A binder for this site on ClpS, the ATP-dependent Clp protease adaptor protein from Marinilabiliaceae, has a mixed surface to satisfy. Leucine, isoleucine and proline offer nonpolar patches to cover, while the histidines, lysine and glutamine among them need polar partners or access to water. The binder here is a nanobody, numbered sequentially along its chain, as is the target. All structures and binding changes below are computed predictions, not observations.

Target sequence: MASYDKKDKKRRQDSENGHDHVLILHNDDVNTFDNVIDALVTFCDHDNIQAEQCATLAHYLGSCEIKRGTLPDLLEIHKMLTAQSLKVSIHQLIGP

Starting nanobody: EVQLVESGGGLVQAGGSLRLSCVASGIILSKYVMAWYRQPPGNERDWVATIYDDYTVEADSVKGRFTVSRDNAKNTLYLQMNSLEPEDTATYYCWDYNNKIWGQGTLVTVSS

Co-folded model of the target and the binder:
């Protein structure tokens, strides 16, 4: 039997770790492109290419996923990015 | 032994308010990341809000209506729920991320 639903298995594993949340960057009319890139590199462990792509996606599409992690880790990053006046939100991907 | 005990749930009309409490023993709440989750009937537990130190983040669905807070002297976590809607009906749980401990839950029923 090779047909196993990998989505269900991954969701259980992430739930057992208690920590599959996502941090979303939203477009804003206040921050420069360079400021957004610098914040993503500094606080989200992006390299410059990744940060530029995310900033571009947030600009053109309205939002971009910038990091997955545990809720404690994302809370800290949310605090740091909010202090930089970036618009960010945390969403649950998988329930506990 | 770590224990979390929720209270304050009940029946309330839409537009009303409730304050939930989560009393902790065996830990000092201010040192840990604590959260509120809720489980609507027949559904999974949904994240509601998180607090660490004095920093809080709420889920978008409750932002502006729910406020999480902590009283360190009483070692108690609170969830102030305002402008309640029928969709807020759920069992509400306190969660300790460090020790992986849930409380027993407290039921909130919001009638239209």
């Amino acid at each position: 039997m090779a047909s196993y639903d990998k989505k269900d298995k991954k969701r259980r594993q992430d739930s057992e770790n208690g920590h599959d949340h996502v941090l979303i960057l939203h477009n804003d009319d206040v921050n420069t492109f360079d400021n957004v890139i610098d914040a993503l590199v500094t606080f989200c462990d992006h390299d410059n290419i990744q940060a530029e792509q995310c900033a571009t996606l947030a600009h053109y599409l309205g939002s971009c996923e910038i990091k997955r992690g545990t809720l404690p880790d994302l809370l800290e990053i949310h605090k740091m990015l909010t202090a930089q006046s970036l618009k960010v939100s945390i969403h649950q991907l998988i329930g506990p | 032994e770590v224990q979390l005990v929720e209270s304050g749930g009940g029946l309330v009309q839409a537009g009303g308010s409730l304050r939930l409490s989560c009393v902790a023993s065996g830990i000092i709440l201010s040192k840990y990341v604590m959260a509120w989750y809720r489980q609507p009937p027949g559904n999974e537990r949904d994240w509601v809000a998180t607090i660490y130190d004095d920093y809080t983040v709420e889920a978008d669905s409750v932002k502006g209506r729910f406020t999480v807070s902590r009283d360190n002297a009483k070692n108690t976590l609170y969830l102030q729920m305002n402008s309640l809607e029928p969709e807020d009906t759920a069992t509400y749980y306190c969660w300790d991320y460090n020790n992986k401990i849930w409380g027993q839950g407290t039921l909130v029923t919001v009638s239209s």

At the start, the binder's V33, T50, Y55, V57 and Y97 meet a target helix bearing L71, P72, L75, H78 and K79. From the binder's framework, W47 lies against the target's H21, L71, I90 and Q92, while Y37, R45 and W102 surround the target's P96. R45 and W47 also form backbone hydrogen bonds with Q92.

## Design 1: position 50

Problem: Is T50→L, in CDR2, likely to improve, impair or maintain binding?

Solution: It is predicted to impair binding severely. The binder's T50 rests against the target's L71, and with leucine the model finds no reliable binding arrangement. Pairing two leucines sounds attractive, but the space may suit only a compact side chain. The starting design stays.

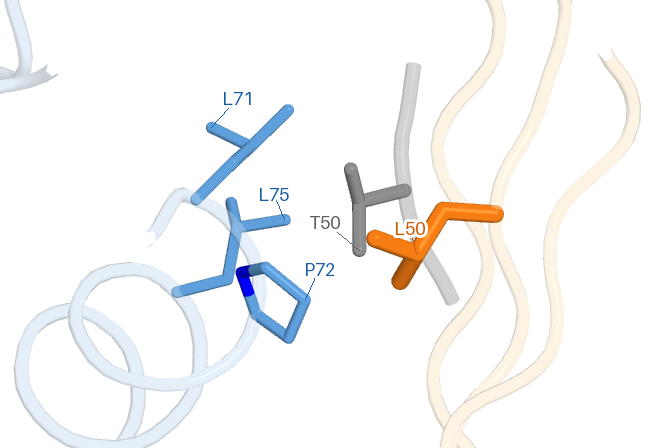
T50→L beside the target's L71, P72 and L75, with the old side chain gray, the new one orange and target residues blue. The close-ups each come from a single predicted structure, whose polar contacts are dashed; the description keeps to bonds found in a majority of the models.

## Design 2: positions 55, 57 and 97

Problem: Does the variant with Y55→D, V57→Y and Y97→W bind more tightly or more loosely than the best design so far?

Solution: Far more loosely, the model predicts. In CDR2, Y55 covers the target's L75, H78 and K79 and hydrogen-bonds to H78, while V57 sits against L75, H78 and I90. In CDR3, Y97 covers L71 and P72. Removing one ring and adding bulk at the other positions leaves no convincing complex, though no single substitution can be blamed. None is kept.

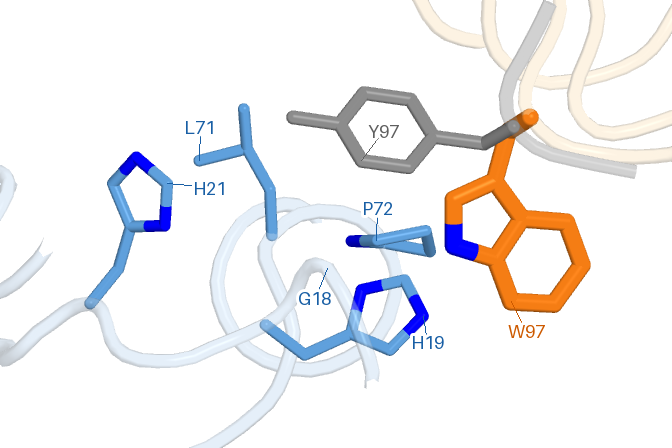
Y97→W overlaid on the earlier pose, near the target's H21, L71 and P72.

## Design 3: position 97

Problem: How does Y97→I change binding?

Solution: It sharply erodes predicted binding and is dropped. Isoleucine is nonpolar, like the target's L71 and P72, yet the binder cannot be placed with any certainty. Flat aromatic rings pair well with proline, and a branched side chain probably cannot reproduce that fit.

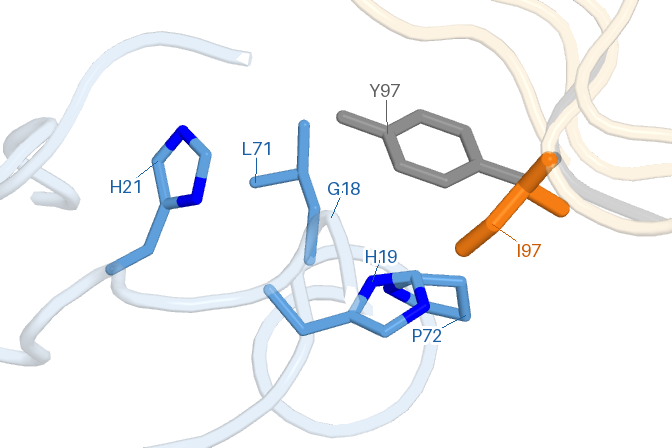
Y97→I overlaid on the earlier pose, near the target's H21, L71 and P72.

## Design 4: position 50

Problem: Which way does affinity move with T50→M?

Solution: Steeply downward in the prediction, so threonine stays. Methionine is more flexible than leucine, but it too leaves the complex ill-defined. This supports the idea that space beside the target's L71 is limited.

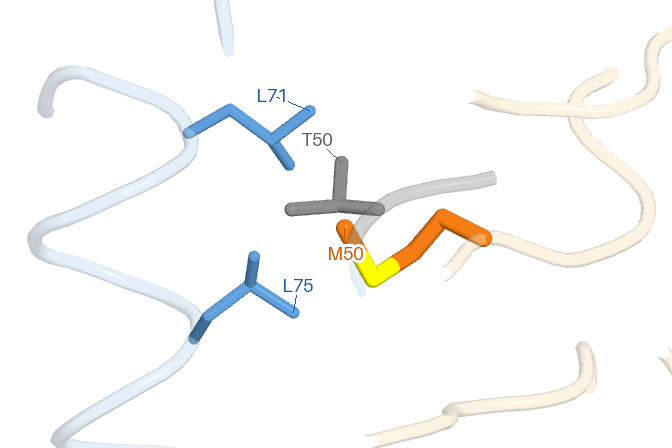
T50→M with the target's L71 and L75.

## Design 5: position 97

Problem: Consider Y97→L. Does it raise, lower or preserve binding?

Solution: It greatly lowers predicted binding and is set aside. As with isoleucine, no dependable arrangement replaces the one with tyrosine over the target's L71 and P72. Moving the branch point does not help, which suggests that nonpolar character alone is insufficient.

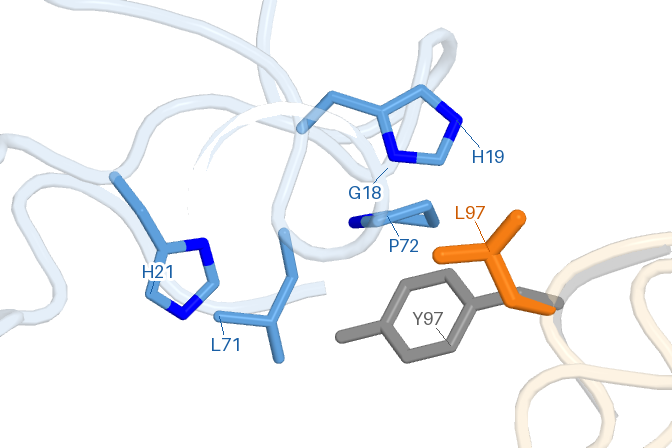
Y97→L overlaid on the earlier pose, near the target's H21, L71 and P72.

## Design 6: positions 55, 57 and 97

Problem: Are Y55→V, V57→K and Y97→E together likely to improve, impair or maintain binding?

Solution: They are expected to impair it badly, and none is retained. Both tyrosine rings leave the target's helix, and charges replace side chains that covered its L75, I90, L71 and P72. The model cannot settle on a complex. Burying unpaired charges is costly, but that is only one possible cause here.

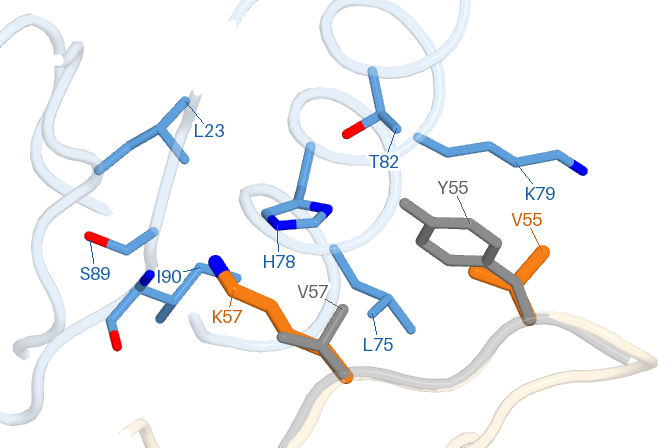
Y55→V and V57→K overlaid on the earlier pose, near the target's L75, H78, K79 and I90.

## Design 7: positions 50, 57 and 100

Problem: With T50→N, V57→L and K100→M, is binding tighter or looser?

Solution: Much looser, as modelled, so all are discarded. The binder's K100, in CDR3, has no lasting contact with the target. Suspicion therefore falls on the more polar asparagine beside the target's L71 and the larger leucine beside L75, H78 and I90. Without a trustworthy structure, their effects cannot be separated.

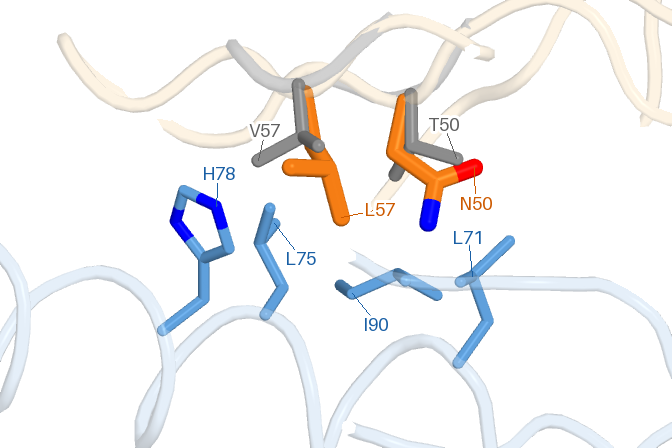
V57→L and T50→N overlaid on the earlier pose, near the target's L71, L75, H78 and I90.

## Design 8: positions 28, 33 and 34

Problem: Briefly, what do I28→T, V33→Y and M34→I, all in CDR1, do to binding?

Solution: They boost predicted binding, and this becomes the best design so far, carrying all three forward. V33 touches only the target's P72, whereas Y33 also reaches L75, covering more of the helix's nonpolar face. Positions 28 and 34 make no consistent target contact before or after. Tyrosine is thus a plausible source of the gain, but the others could contribute by shaping the loop.

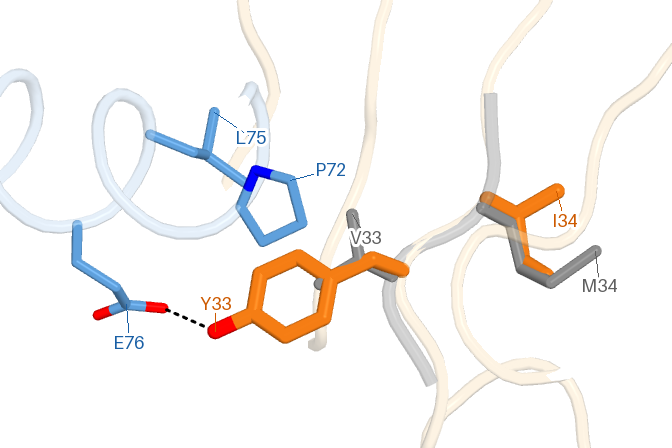
V33→Y and M34→I with the target's P72, L75 and E76.

## Design 9: position 97

Problem: Which way does affinity move when Y97→I is made in the design carrying Y33?

Solution: Far downward, by prediction, and Y97 remains. Losing its ring from the target's L71 and P72 again leaves the binder's placement uncertain. Y33 also touches P72, but apparently cannot stand in for it.

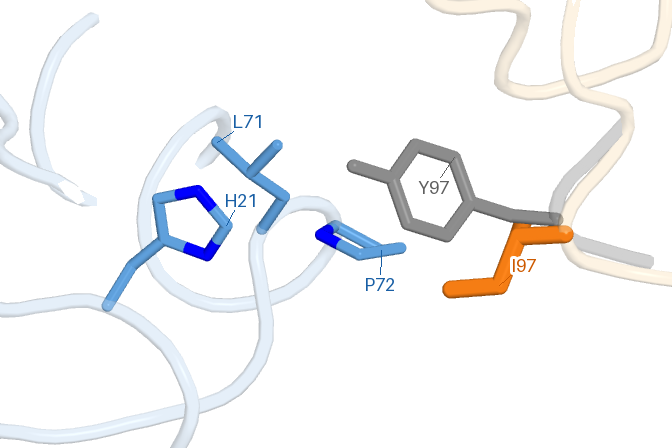
Y97→I overlaid on the earlier pose, beside the target's H21, L71 and P72.

## Design 10: position 55

Problem: Consider Y55→W. Does it raise, lower or preserve binding?

Solution: It lowers computed binding considerably and is not adopted. In the best design so far, Y55 lies along the target's L75, H78 and K79 and hydrogen-bonds to H78 and T82. With tryptophan, the binder docks differently and position 55 has no stable contact. The larger ring system lacks a hydroxyl, so either shape or hydrogen bonding could be responsible.

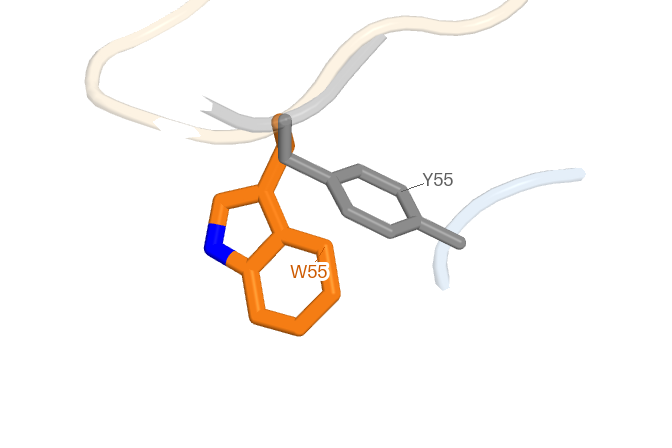
Y55→W with the old binder overlaid on the new pose, and no target residue near enough to draw.

## Design 11: position 55

Problem: Is Y55→G likely to improve, impair or maintain binding?

Solution: A large impairment is predicted, so tyrosine stays. Glycine offers no side chain to cover the target's L75, H78 and K79 or to bond with H78 and T82, and it makes the backbone more flexible. No clear binding mode emerges.

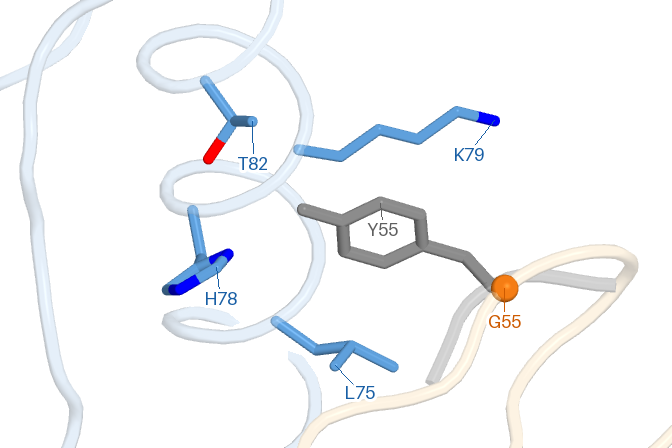
Y55→G overlaid on the earlier pose, near the target's L75, H78, K79 and T82.

## Design 12: position 56

Problem: Does the T56→W variant bind more tightly or more loosely than the best design so far?

Solution: More tightly, the model predicts, and W56 is carried forward in the new best design so far. Both threonine and tryptophan at this CDR2 position merely graze the target's L75, so the contacts do not explain the gain. Tryptophan might steady the neighbouring Y55 and V57, but that is conjecture.

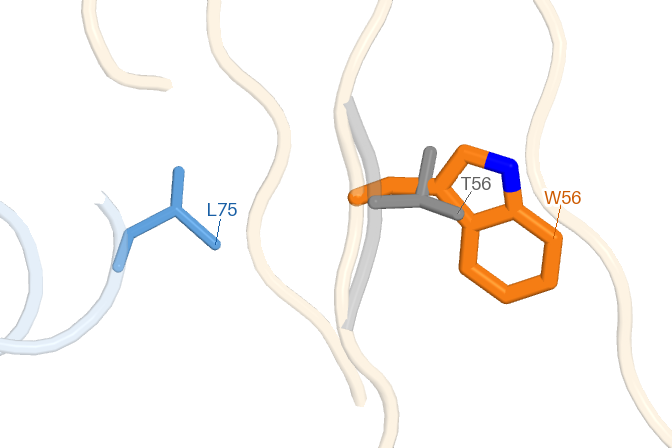
T56→W with the target's L75.

## Design 13: positions 33, 55 and 56

Problem: In short, how do Y33→T, Y55→D and W56→S change binding?

Solution: They heavily erode predicted binding and are all dropped. T33 keeps the target's P72 but loses L75, and S56 loses even the light touch on L75. D55 trades tyrosine's broad contact and its hydrogen bond to H78 for a salt bridge with the target's K79.

Elsewhere, the binder's T50 and Y52 press against L75, and Y52 against E76. However, R45 loses the target's P96, W47 loses H21 and V57 loses I90. The new contacts, salt bridge included, apparently do not repay what is lost.

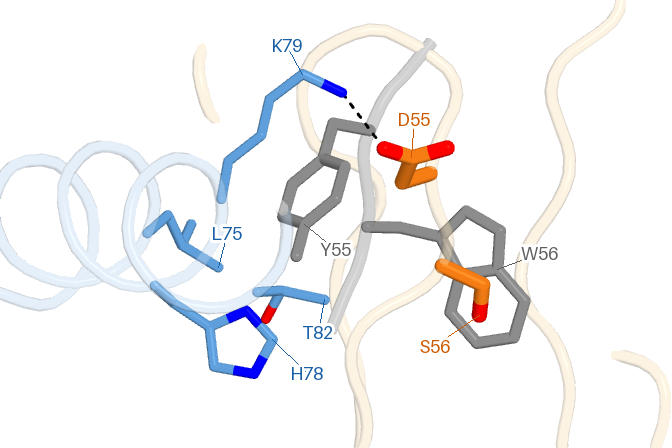
Y55→D and W56→S with the target's L75, H78, K79 and T82.

## Design 14: positions 34, 55 and 97

Problem: Which way does affinity move with I34→M, Y55→H and Y97→E?

Solution: Sharply downward in the model, and none is kept. Position 34, away from the target, returns to its starting residue. Histidine puts a shorter, more polar ring where Y55 meets the target's L75, H78 and K79, while glutamate replaces the ring on P72, now Y97's only firm partner. The complex is too uncertain to apportion the loss.

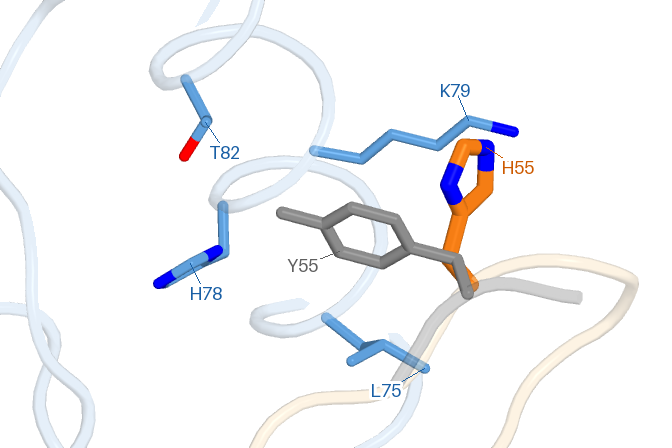
Y55→H overlaid on the earlier pose, near the target's L75, H78, K79 and T82.

## Design 15: position 97

Problem: Consider Y97→I with both Y33 and W56 present. Does it raise, lower or preserve binding?

Solution: It lowers predicted binding drastically, and tyrosine is retained. Although Y97 now rests only on the target's P72, replacing it still leaves no credible complex. A small contact area need not mean a dispensable residue.

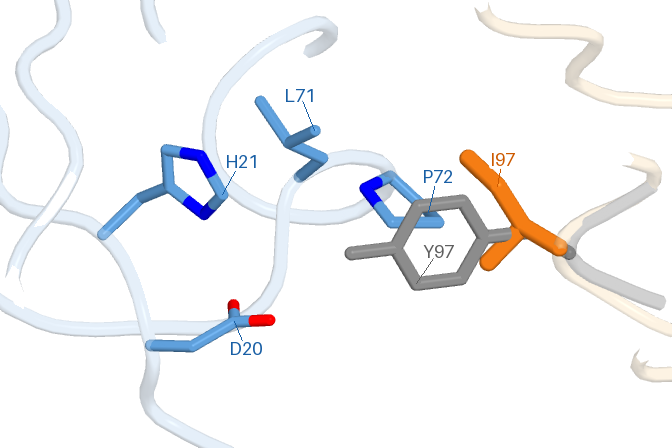
Y97→I overlaid on the earlier pose, near the target's D20, H21, L71 and P72.

## Design 16: position 55

Problem: Is Y55→D on its own likely to improve, impair or maintain binding?

Solution: It is predicted to impair binding greatly and is discarded. Tyrosine's contacts with the target's L75, H78 and K79 vanish, the binder takes up another position, and D55 finds no regular partner. The salt bridge of design 13 does not recur, so a nearby lysine seems insufficient reason to install an acid.

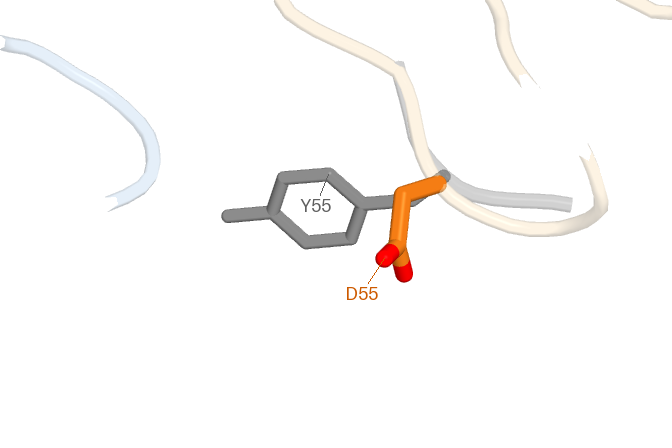
Y55→D with the old binder overlaid on the new pose, and no target residue near enough to draw.

## Design 17: positions 50, 52 and 97

Problem: With T50→D, Y52→R and Y97→E, is binding tighter or looser?

Solution: Far looser, according to the prediction, so none carries forward. T50 now only brushes the target's L71 and L75, Y52 in CDR2 skims L75, and Y97 rests on P72. Each substitution brings a charge near nonpolar surface, which may explain why no well-defined complex forms, though none is tested alone.

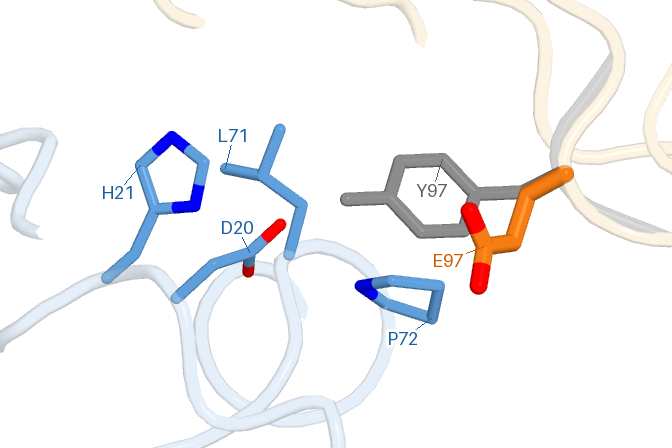
Y97→E overlaid on the earlier pose, near the target's D20, H21, L71 and P72.

## Design 18: position 33

Problem: What does Y33→P do to binding?

Solution: It strongly erodes predicted binding, so Y33 stays. Proline still touches the target's P72 but falls short of L75, like valine and threonine before it. This suggests that reach matters here, although proline may also distort the backbone.

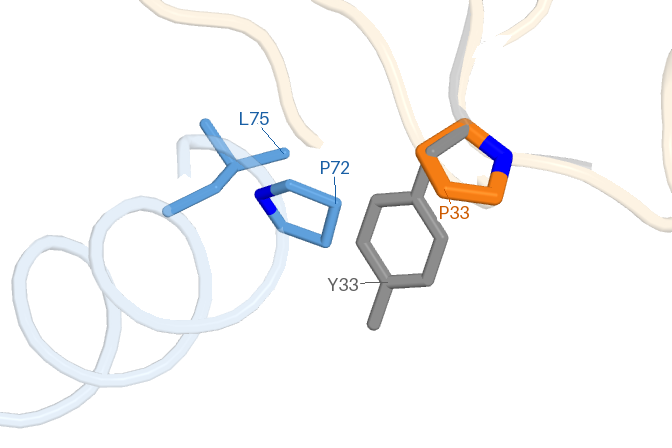
Y33→P with the target's P72 and L75.

## What the target wants

The best design overall is design 12, which carries I28→T, V33→Y, M34→I and T56→W. It is predicted to bind far better than the starting nanobody, with a confidently modelled interface.

Final nanobody: EVQLVESGGGLVQAGGSLRLSCVASGITLSKYYIAWYRQPPGNERDWVATIYDDYWVEADSVKGRFTVSRDNAKNTLYLQMNSLEPEDTATYYCWDYNNKIWGQGTLVTVSS

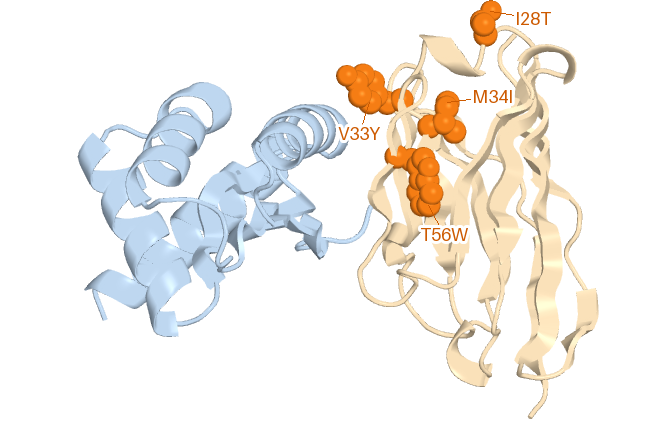
The whole final complex, with the target pale blue, the binder pale orange and side chains that differ from the start as orange spheres.

The predictions favor tyrosines along the target's helix: the binder's Y33 spanning P72 and L75, Y97 on P72, and Y55 lying over L75, H78 and K79 with a hydrogen bond to H78. They favor compact T50 near L71, and tryptophan over threonine at 56 for reasons the contacts leave open. Small, nonpolar V57 appears suited to L75, H78 and I90, though it is only ever changed alongside other residues.

The framework supplies the rest of the modelled interface and is never varied. W47 covers the target's H21, L71, I90 and Q92, R45 and W47 make backbone hydrogen bonds with Q92, and Y37, R45 and W102 enclose P96.

The predictions argue against longer side chains at 50, proline at 33, aliphatic replacements at 97, and shrinking or enlarging the tyrosine at 55. They also discourage new charges facing the helix's nonpolar patch, although that evidence comes mostly from combined substitutions.